Designing a nanobody against a DUF6950 domain-containing protein

The starting design is a nanobody (VHH) that lies across a helix of its target, a DUF6950 domain-containing protein from Rhodobacterales, using its framework as well as CDR2 and CDR3. Nothing here is measured in a laboratory: structures and binding effects alike are computed.

Target sequence: MTRLPDWTPRLVRWLALAAPRPFVPGTHDCALFLAGAVEAMTGVDYAASYRGRYTTLRGGLRILRRDGFADHIALAAHHLPEISPAAARPGDGVVVETPDGPALGLHQGEAVWVLSPQRLALVPAERVIRAFGV

Starting design: DVQLVESGGGLVQPGGSLRLSCAASGFTLSTYSVGWFRQAPGKEREFIGAILVHGNLKWYAYSEKGRFTISRDNSKNTLYLQMNSLRPEDTAVYYCAAFDTPPTSGSVRDYWGQGTLVTVSS

The two are predicted to dock like this:
Amino acid sequence: MTRLPDWTPRLVRWLALAAPRPFVPGTHDCALFLAGAVEAMTGVDYAASYRGRYTTLRGGLRILRRDGFADHIALAAHHLPEISPAAARPGDGVVVETPDGPALGLHQGEAVWVLSPQRLALVPAERVIRAFGV
Amino acid sequence: DVQLVESGGGLVQPGGSLRLSCAASGFTLSTYSVGWFRQAPGKEREFIGAILVHGNLKWYAYSEKGRFTISRDNSKNTLYLQMNSLRPEDTAVYYCAAFDTPPTSGSVRDYWGQGTLVTVSS
């Protein structure tokens, strides 16, 4: 999948819409946040078949494992080419190390947007351990 | 009608500071997510930063490295960009934009100013 010519304002608009949304498994969660950003930039929702299909994080994980994915990071890795963390640029998907384990996020330069049940937060880009090209 | 007009651009020496203004008319600026972009000659338009309407959350691009600050004055319906420690590579036309979030009609529309030129040169 390929970024649209106007991907930057599309992503800014999507983040503006996403920032006030409550964390809701199956609608707006750690798995669907990156997929939504990718859809805004490319027009393609790689998580379309999961959206609206579960109401708990455990339920979402069960559906992913039924389909052969260990977790939401594995789903992203299936749909997006893995690249060197050093090559990540704004708009790419990344995995960052956090005290609660690896988290999937949206690269925005020196920081990464990460959606968790508590909040949408910025994590330092130094913590990037994997990257996926968008 | 909605209008954004940038001002405050000009010639400045490297290491200098400049404050850009973006005056909004036809709408209340504080009800929109708003941001600054720039375009240098021969380059694609670059995001600088935004104030998201939710919680007045500020988001800055990686490349600004703390040199730029976005603010707004609701009493003047104006968005500002404070630029410090300017470099020749900051030479560009600077644009402000407003993003209708959530849409008040069925159609999403972004509004852009005409731009103001900043030249950083010794």

Numbering is sequential along each chain, not an antibody scheme. Binder F37, F47 and W112 cover target T8, P9 and V12 at one end of the helix. In the middle, binder F99 rests on target V12 and R13, and binder D110 forms a salt bridge with that arginine. Farther along, binder L52 meets target A16, and binder H54 meets A19 and P20. Binder W59 spans from target V12 and L15 to Q108 and W113.

Each step mutates the best design so far, called the parent sequence, and is compared with it.

Step 1. What do F99->W and D100->Y do in CDR3? Prediction: the variant is expected to be a stronger binder, and it becomes the parent sequence. The larger ring at 99 keeps target V12 and R13 and extends to A16. Position 100 gives up a backbone hydrogen bond to target R13 and only grazes L17, which binder V108 now also reaches. Wider nonpolar coverage or removal of the charge could be responsible.

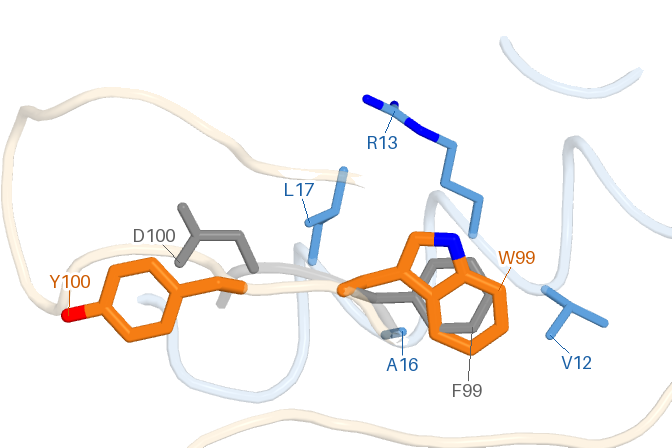
F99->W and D100->Y beside target V12, R13, A16 and L17, with old side chains gray, new ones orange and target residues blue. These views use one predicted model apiece and draw its polar contacts as dashes; the discussion ignores those that don't recur across predictions.

Step 2. How does the binder fare with S33->D, V53->T, H54->Y and W99->F? Prediction: by the model, it is far less likely to bind. No reliable placement emerges. In the parent sequence, S33 and W99 both touch target A16, H54 hydrogen-bonds to the backbone of target A19, and V53 has no lasting contact. The loss cannot be pinned on one mutation.

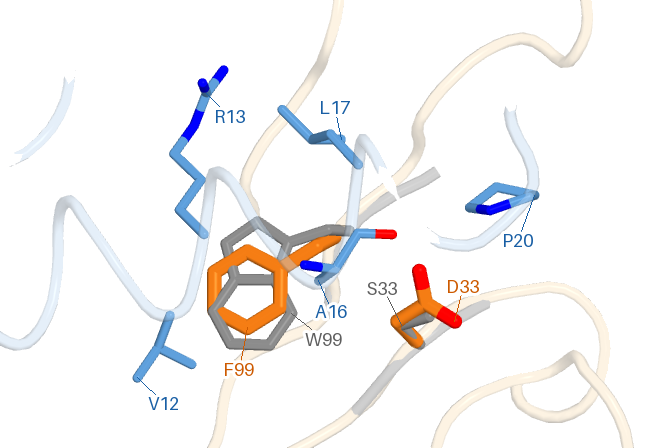
W99->F and S33->D overlaid on the parent pose, near target V12, R13, A16, L17 and P20.

Step 3. What follows from L52->M with W99->F? Prediction: a weaker binder is expected. In CDR2, methionine keeps the leucine's contacts with target A16 and W113 and adds L15, while the smaller ring at 99 loses A16. The added contact may not repay that loss, or methionine's flexibility may carry its own cost.

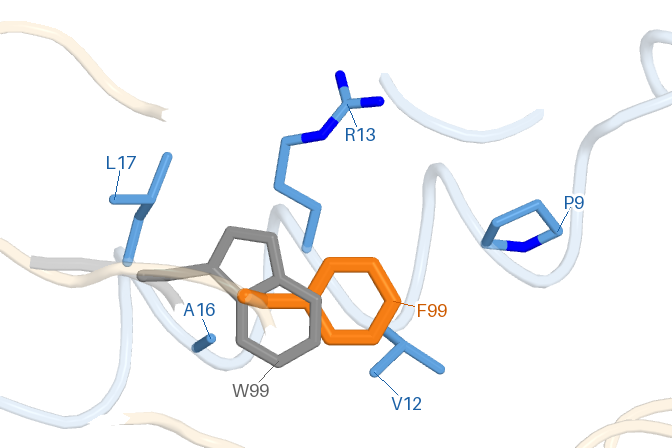
W99->F with target P9, V12, R13, A16 and L17.

Step 4. What about S33->I in CDR1 and T101->Y in CDR3? Prediction: binding becomes much less likely, by the model. Binder S33 sits against target A16 and binder T101 against L17 and P20, but the variant has no dependable bound structure. Both replacements are bulkier, so crowding against the helix is plausible.

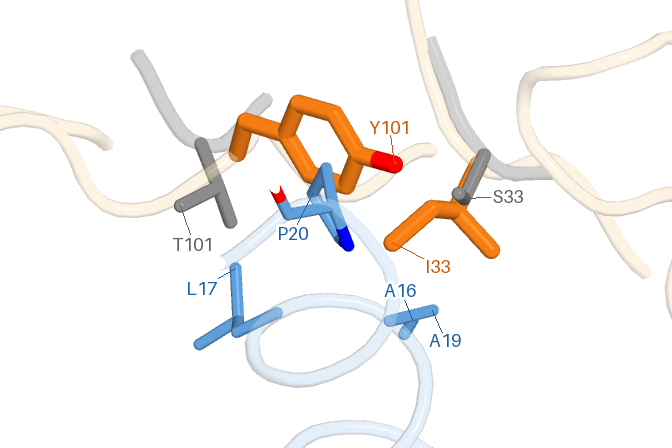
T101->Y and S33->I overlaid on the parent pose, near target A16, L17, A19 and P20.

Step 5. How does CDR3 respond to P103->V and V108->Y? Prediction: this pair is expected to make a weaker binder. Position 103 has no regular target partner before or after. Tyrosine at 108 keeps the valine's contacts with target R13 and L17 and adds a hydrogen bond to R13, so the contacts do not explain the decline.

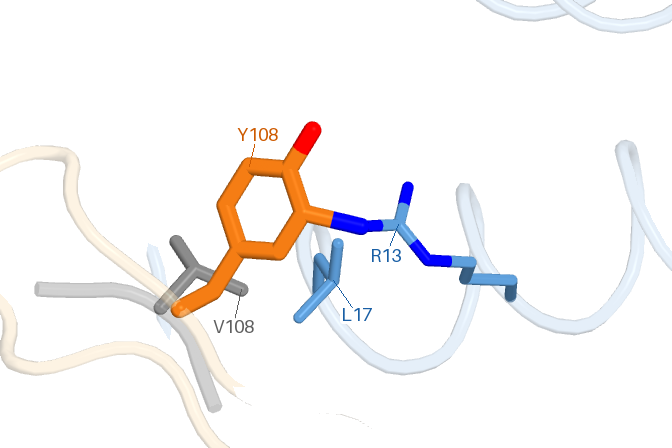
V108->Y with target R13 and L17.

Step 6. What happens with H54->W and W99->F? Prediction: a much weaker binder is expected, and its position on the target is uncertain. Histidine at 54 fits against target A19 and P20 while bonding to the backbone, and tryptophan may be too large there. The smaller ring at 99 may add to the damage.

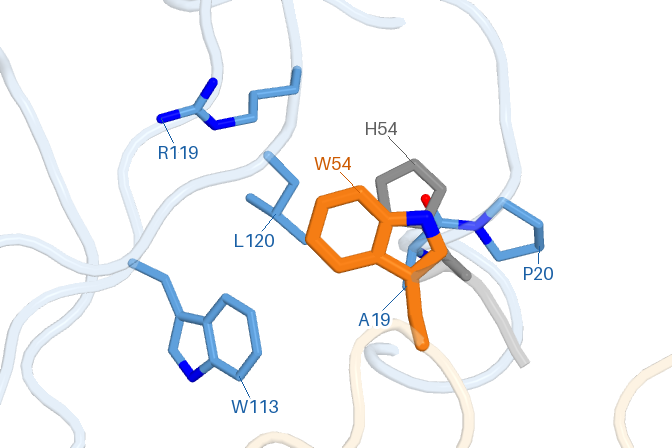
H54->W with target A19, P20, W113, R119 and L120.

Step 7. What does L52->P do alone? Prediction: the model makes this variant far less likely to bind, finding no convincing complex. Leucine lies against target A16 and W113. Proline has less reach, lacks a backbone NH and restricts the chain, so it may both empty that space and distort CDR2.

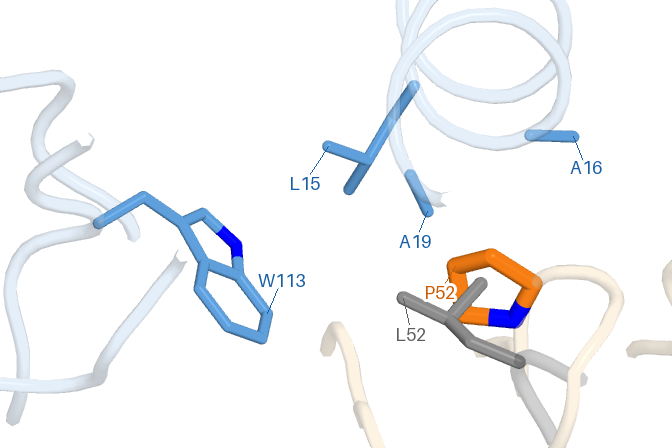
L52->P with target L15, A16, A19 and W113.

Step 8. And S33->D by itself? Prediction: it is expected to give a far weaker binder, with no settled placement. The small, neutral serine lies against target A16. A carboxylate there would probably shed water with no positive partner to compensate. This mutation alone could account for step 2.

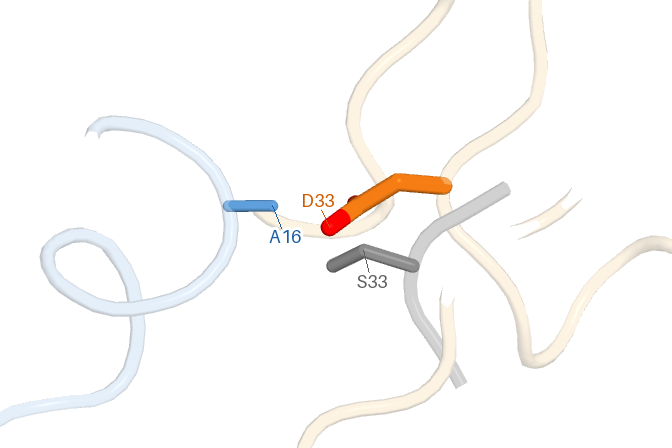
S33->D with target A16.

Step 9. What is the effect of L52->V with D110->G? Prediction: the design is much less likely to bind, by the model, and cannot be positioned reliably. Valine has less reach toward target A16 and W113 than leucine, and glycine cannot make the salt bridge to target R13. Either loss could matter.

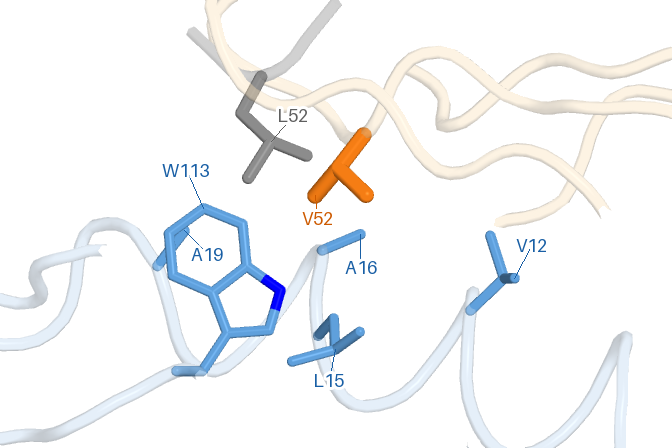
L52->V with target V12, L15, A16, A19 and W113.

Step 10. How does H54->V compare? Prediction: a stronger binder is expected, and V54 enters the parent sequence. Valine forgoes the hydrogen bond to target A19 but still rests on A19 and P20. Binder S33 now bonds to the backbone of target A16, and binder L52 and V53 reach A19 and P20 respectively, although binder T101 no longer packs against L17. The smaller side chain seems to let its neighbors settle closer.

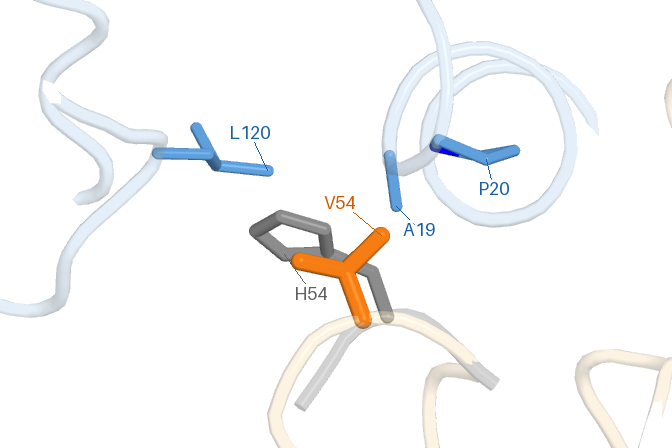
H54->V with target A19, P20 and L120.

Step 11. What if Y100->D restores the starting residue? Prediction: the result is expected to be a far weaker binder, without a trustworthy bound structure. The tyrosine only brushes target L17, so direct contact hardly explains so large a drop. It may support the shape of CDR3, or a negative charge may be unwelcome here.

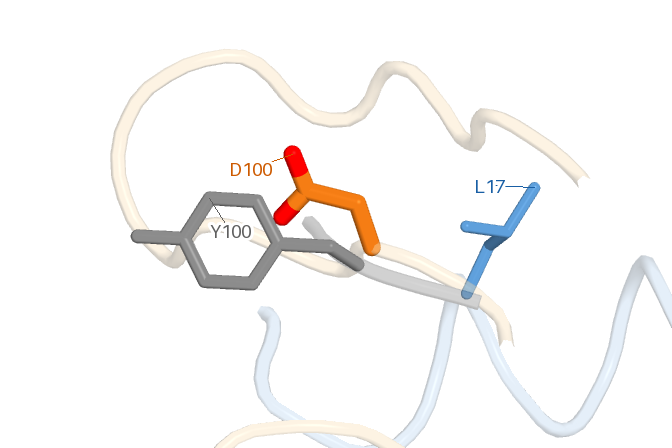
Y100->D overlaid on the parent pose, near target L17.

Step 12. What comes of W59->Y and W99->F together? Prediction: by the model, binding is far less likely, and no clear complex forms. In the parent sequence, W59 covers target V12, L15, Q108 and W113 and hydrogen-bonds to Q108, while W99 covers target V12, R13, A16 and L17. Shrinking both rings may leave the helix poorly covered in this arrangement.

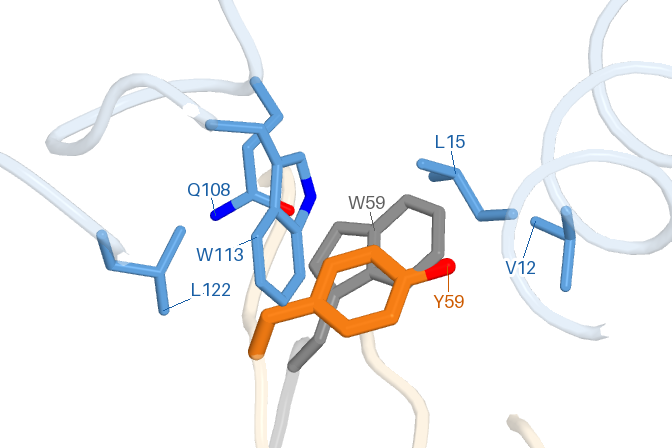
W59->Y with target V12, L15, Q108, W113 and L122.

Step 13. What does W99->F do on its own? Prediction: a much weaker binder is expected. Phenylalanine holds target V12 and R13 but falls short of A16 and L17. Binder S33 and T101 lose their hydrogen bonds to the backbone of those residues, and binder L52 leaves target A19. New contacts from binder W59 to the Q108 backbone and from binder W112 to P9 apparently do not compensate.

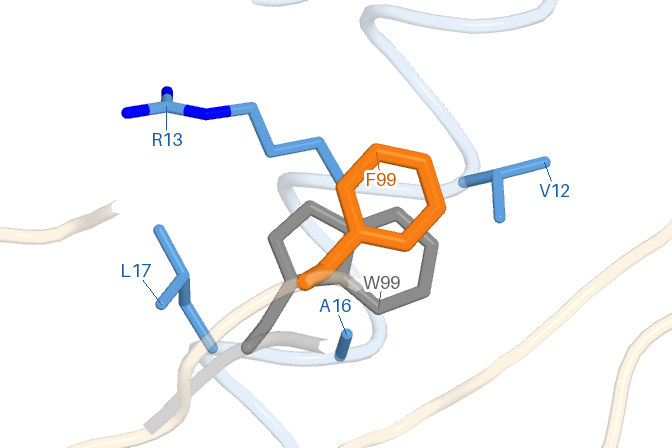
W99->F with target V12, R13, A16 and L17.

Step 14. How do V54->H, G55->R, W59->Y and W99->F behave as a set? Prediction: the variant is more likely to bind, by the model, and all four pass into the parent sequence. The nanobody shifts on the target. Its F99 trades target A16 and L17 for P9, its Y59 gives up V12 and the hydrogen bond to Q108, and its H54 bonds to the A19 backbone again. Binder F37 and W112 gain target T8 and P9, and binder K65 gains a backbone hydrogen bond to E110, while binder S33 and L52 let go of A16 and A19 respectively. Where glycine had no partner, R55 sits near target R119, a pairing of like charges that offers no obvious benefit. The shift may explain why the rings from step 12 are now accommodated, but no single mutation can be credited.

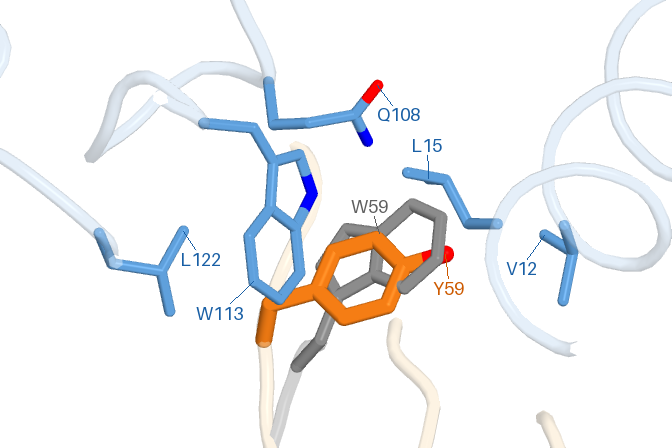
W59->Y with target V12, L15, Q108, W113 and L122.

Step 15. What of H54->Y, R55->E, F99->Y and Y100->D? Prediction: this combination is expected to be a far weaker binder, with no credible placement. Glutamate might in principle attract target R119. However, the variant also replaces the histidine bonded to target A19, adds a hydroxyl to the ring lying on P9, V12 and R13, and repeats the mutation of step 11.

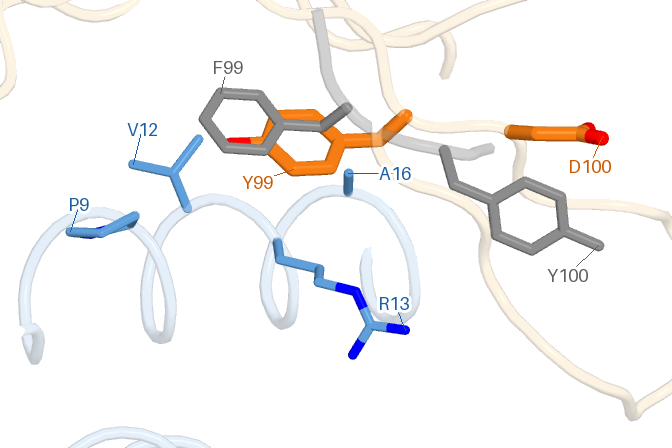
F99->Y and Y100->D with target P9, V12, R13 and A16.

Step 16. Where do R55->G and L57->I lead? Prediction: the model rates the variant less likely to bind. Glycine removes the positive charge near target R119, and isoleucine touches target W113 as leucine does. Elsewhere, binder F37 loses target V12 and binder K65 loses its backbone hydrogen bond to E110, suggesting that the framework is seated less well.

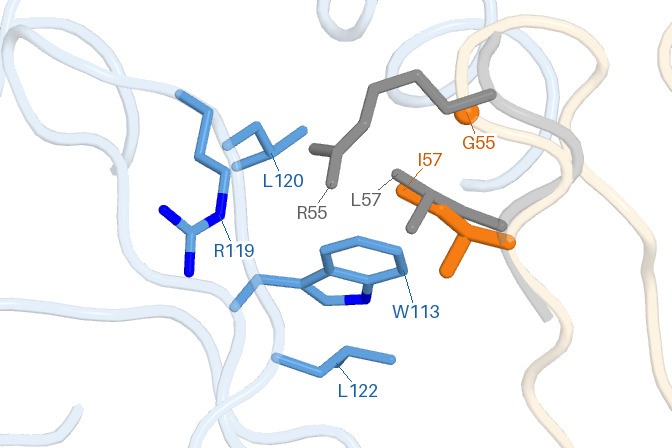
L57->I and R55->G with target W113, R119, L120 and L122.

Step 17. What results from H54->Y, Y59->W, Y100->D and P102->R? Prediction: a weaker binder is expected. Tryptophan at 59 adds target V12 and L122, and binder R45 gains a backbone hydrogen bond to T8. Tyrosine at 54 stays on target A19 and P20 without the hydrogen bond, and positions 100 and 102 both lose target L17. These losses appear to outweigh the gains.

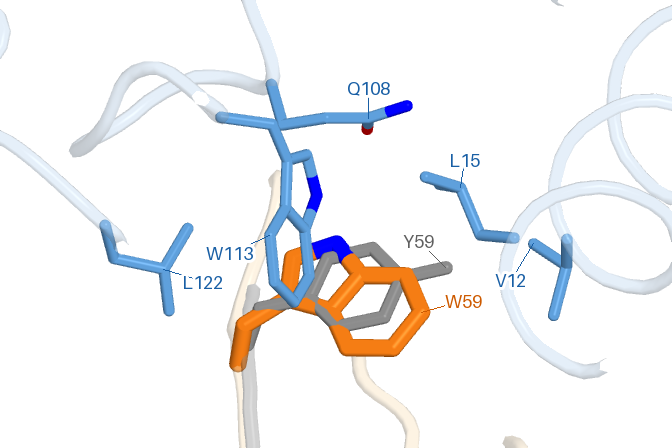
Y59->W with target V12, L15, Q108, W113 and L122.

Step 18. What does T104->S do? Prediction: the variant is about as likely to bind, by the model, and the parent sequence is retained. Neither residue at this CDR3 position stays in touch with the target, so losing a methyl group presumably matters little.

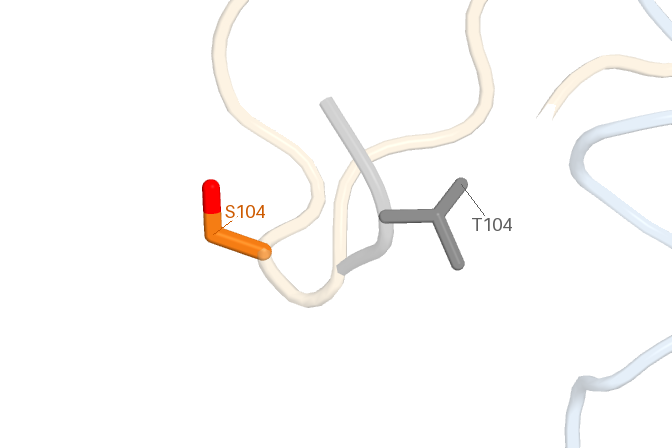
T104->S, with no target residue near enough to draw.

The best design overall comes from step 14. It differs from the start by G55->R, W59->Y and D100->Y, has a confidently predicted interface, and is expected to be a far stronger binder than the starting design.

Final design: DVQLVESGGGLVQPGGSLRLSCAASGFTLSTYSVGWFRQAPGKEREFIGAILVHRNLKYYAYSEKGRFTISRDNSKNTLYLQMNSLRPEDTAVYYCAAFYTPPTSGSVRDYWGQGTLVTVSS

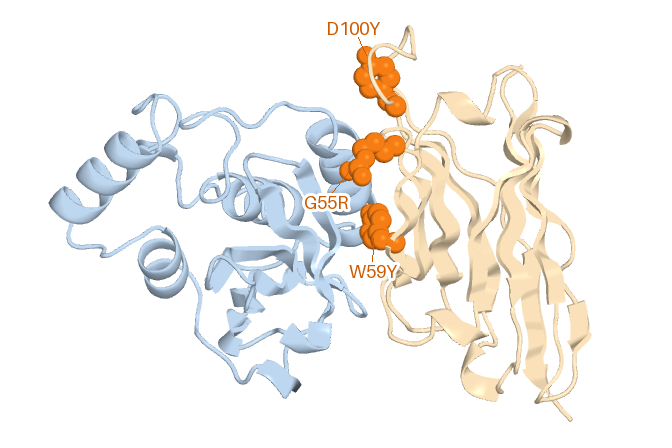
The final complex, with the target pale blue, the binder pale orange and the side chains that differ from the start as orange spheres.

The predictions favor a largely aromatic and nonpolar binder surface along the target helix from T8 to A19. Binder F37, F47 and W112 cover one end, L52 fits against target L15, A16 and W113, and D110 supplies a negative partner for target R13. Aromatic rings at binder 59 and 99 carry the center and are best chosen together with CDR2. Tryptophans are favored alongside V54, whereas the best design combines Y59 and F99 with H54 and R55 in a shifted pose. Tyrosine is favored over aspartate at 100 despite its marginal contact.

The clearest things to avoid in the binder, by the model, are aspartate at 33 or 100, proline at 52, and shrinking W99 alone in the V54 design. Large rings at 54, extra bulk at 33, 101 or 108, methionine or valine at 52, and loss of D110 also look unfavorable, though each appears only in company with other mutations.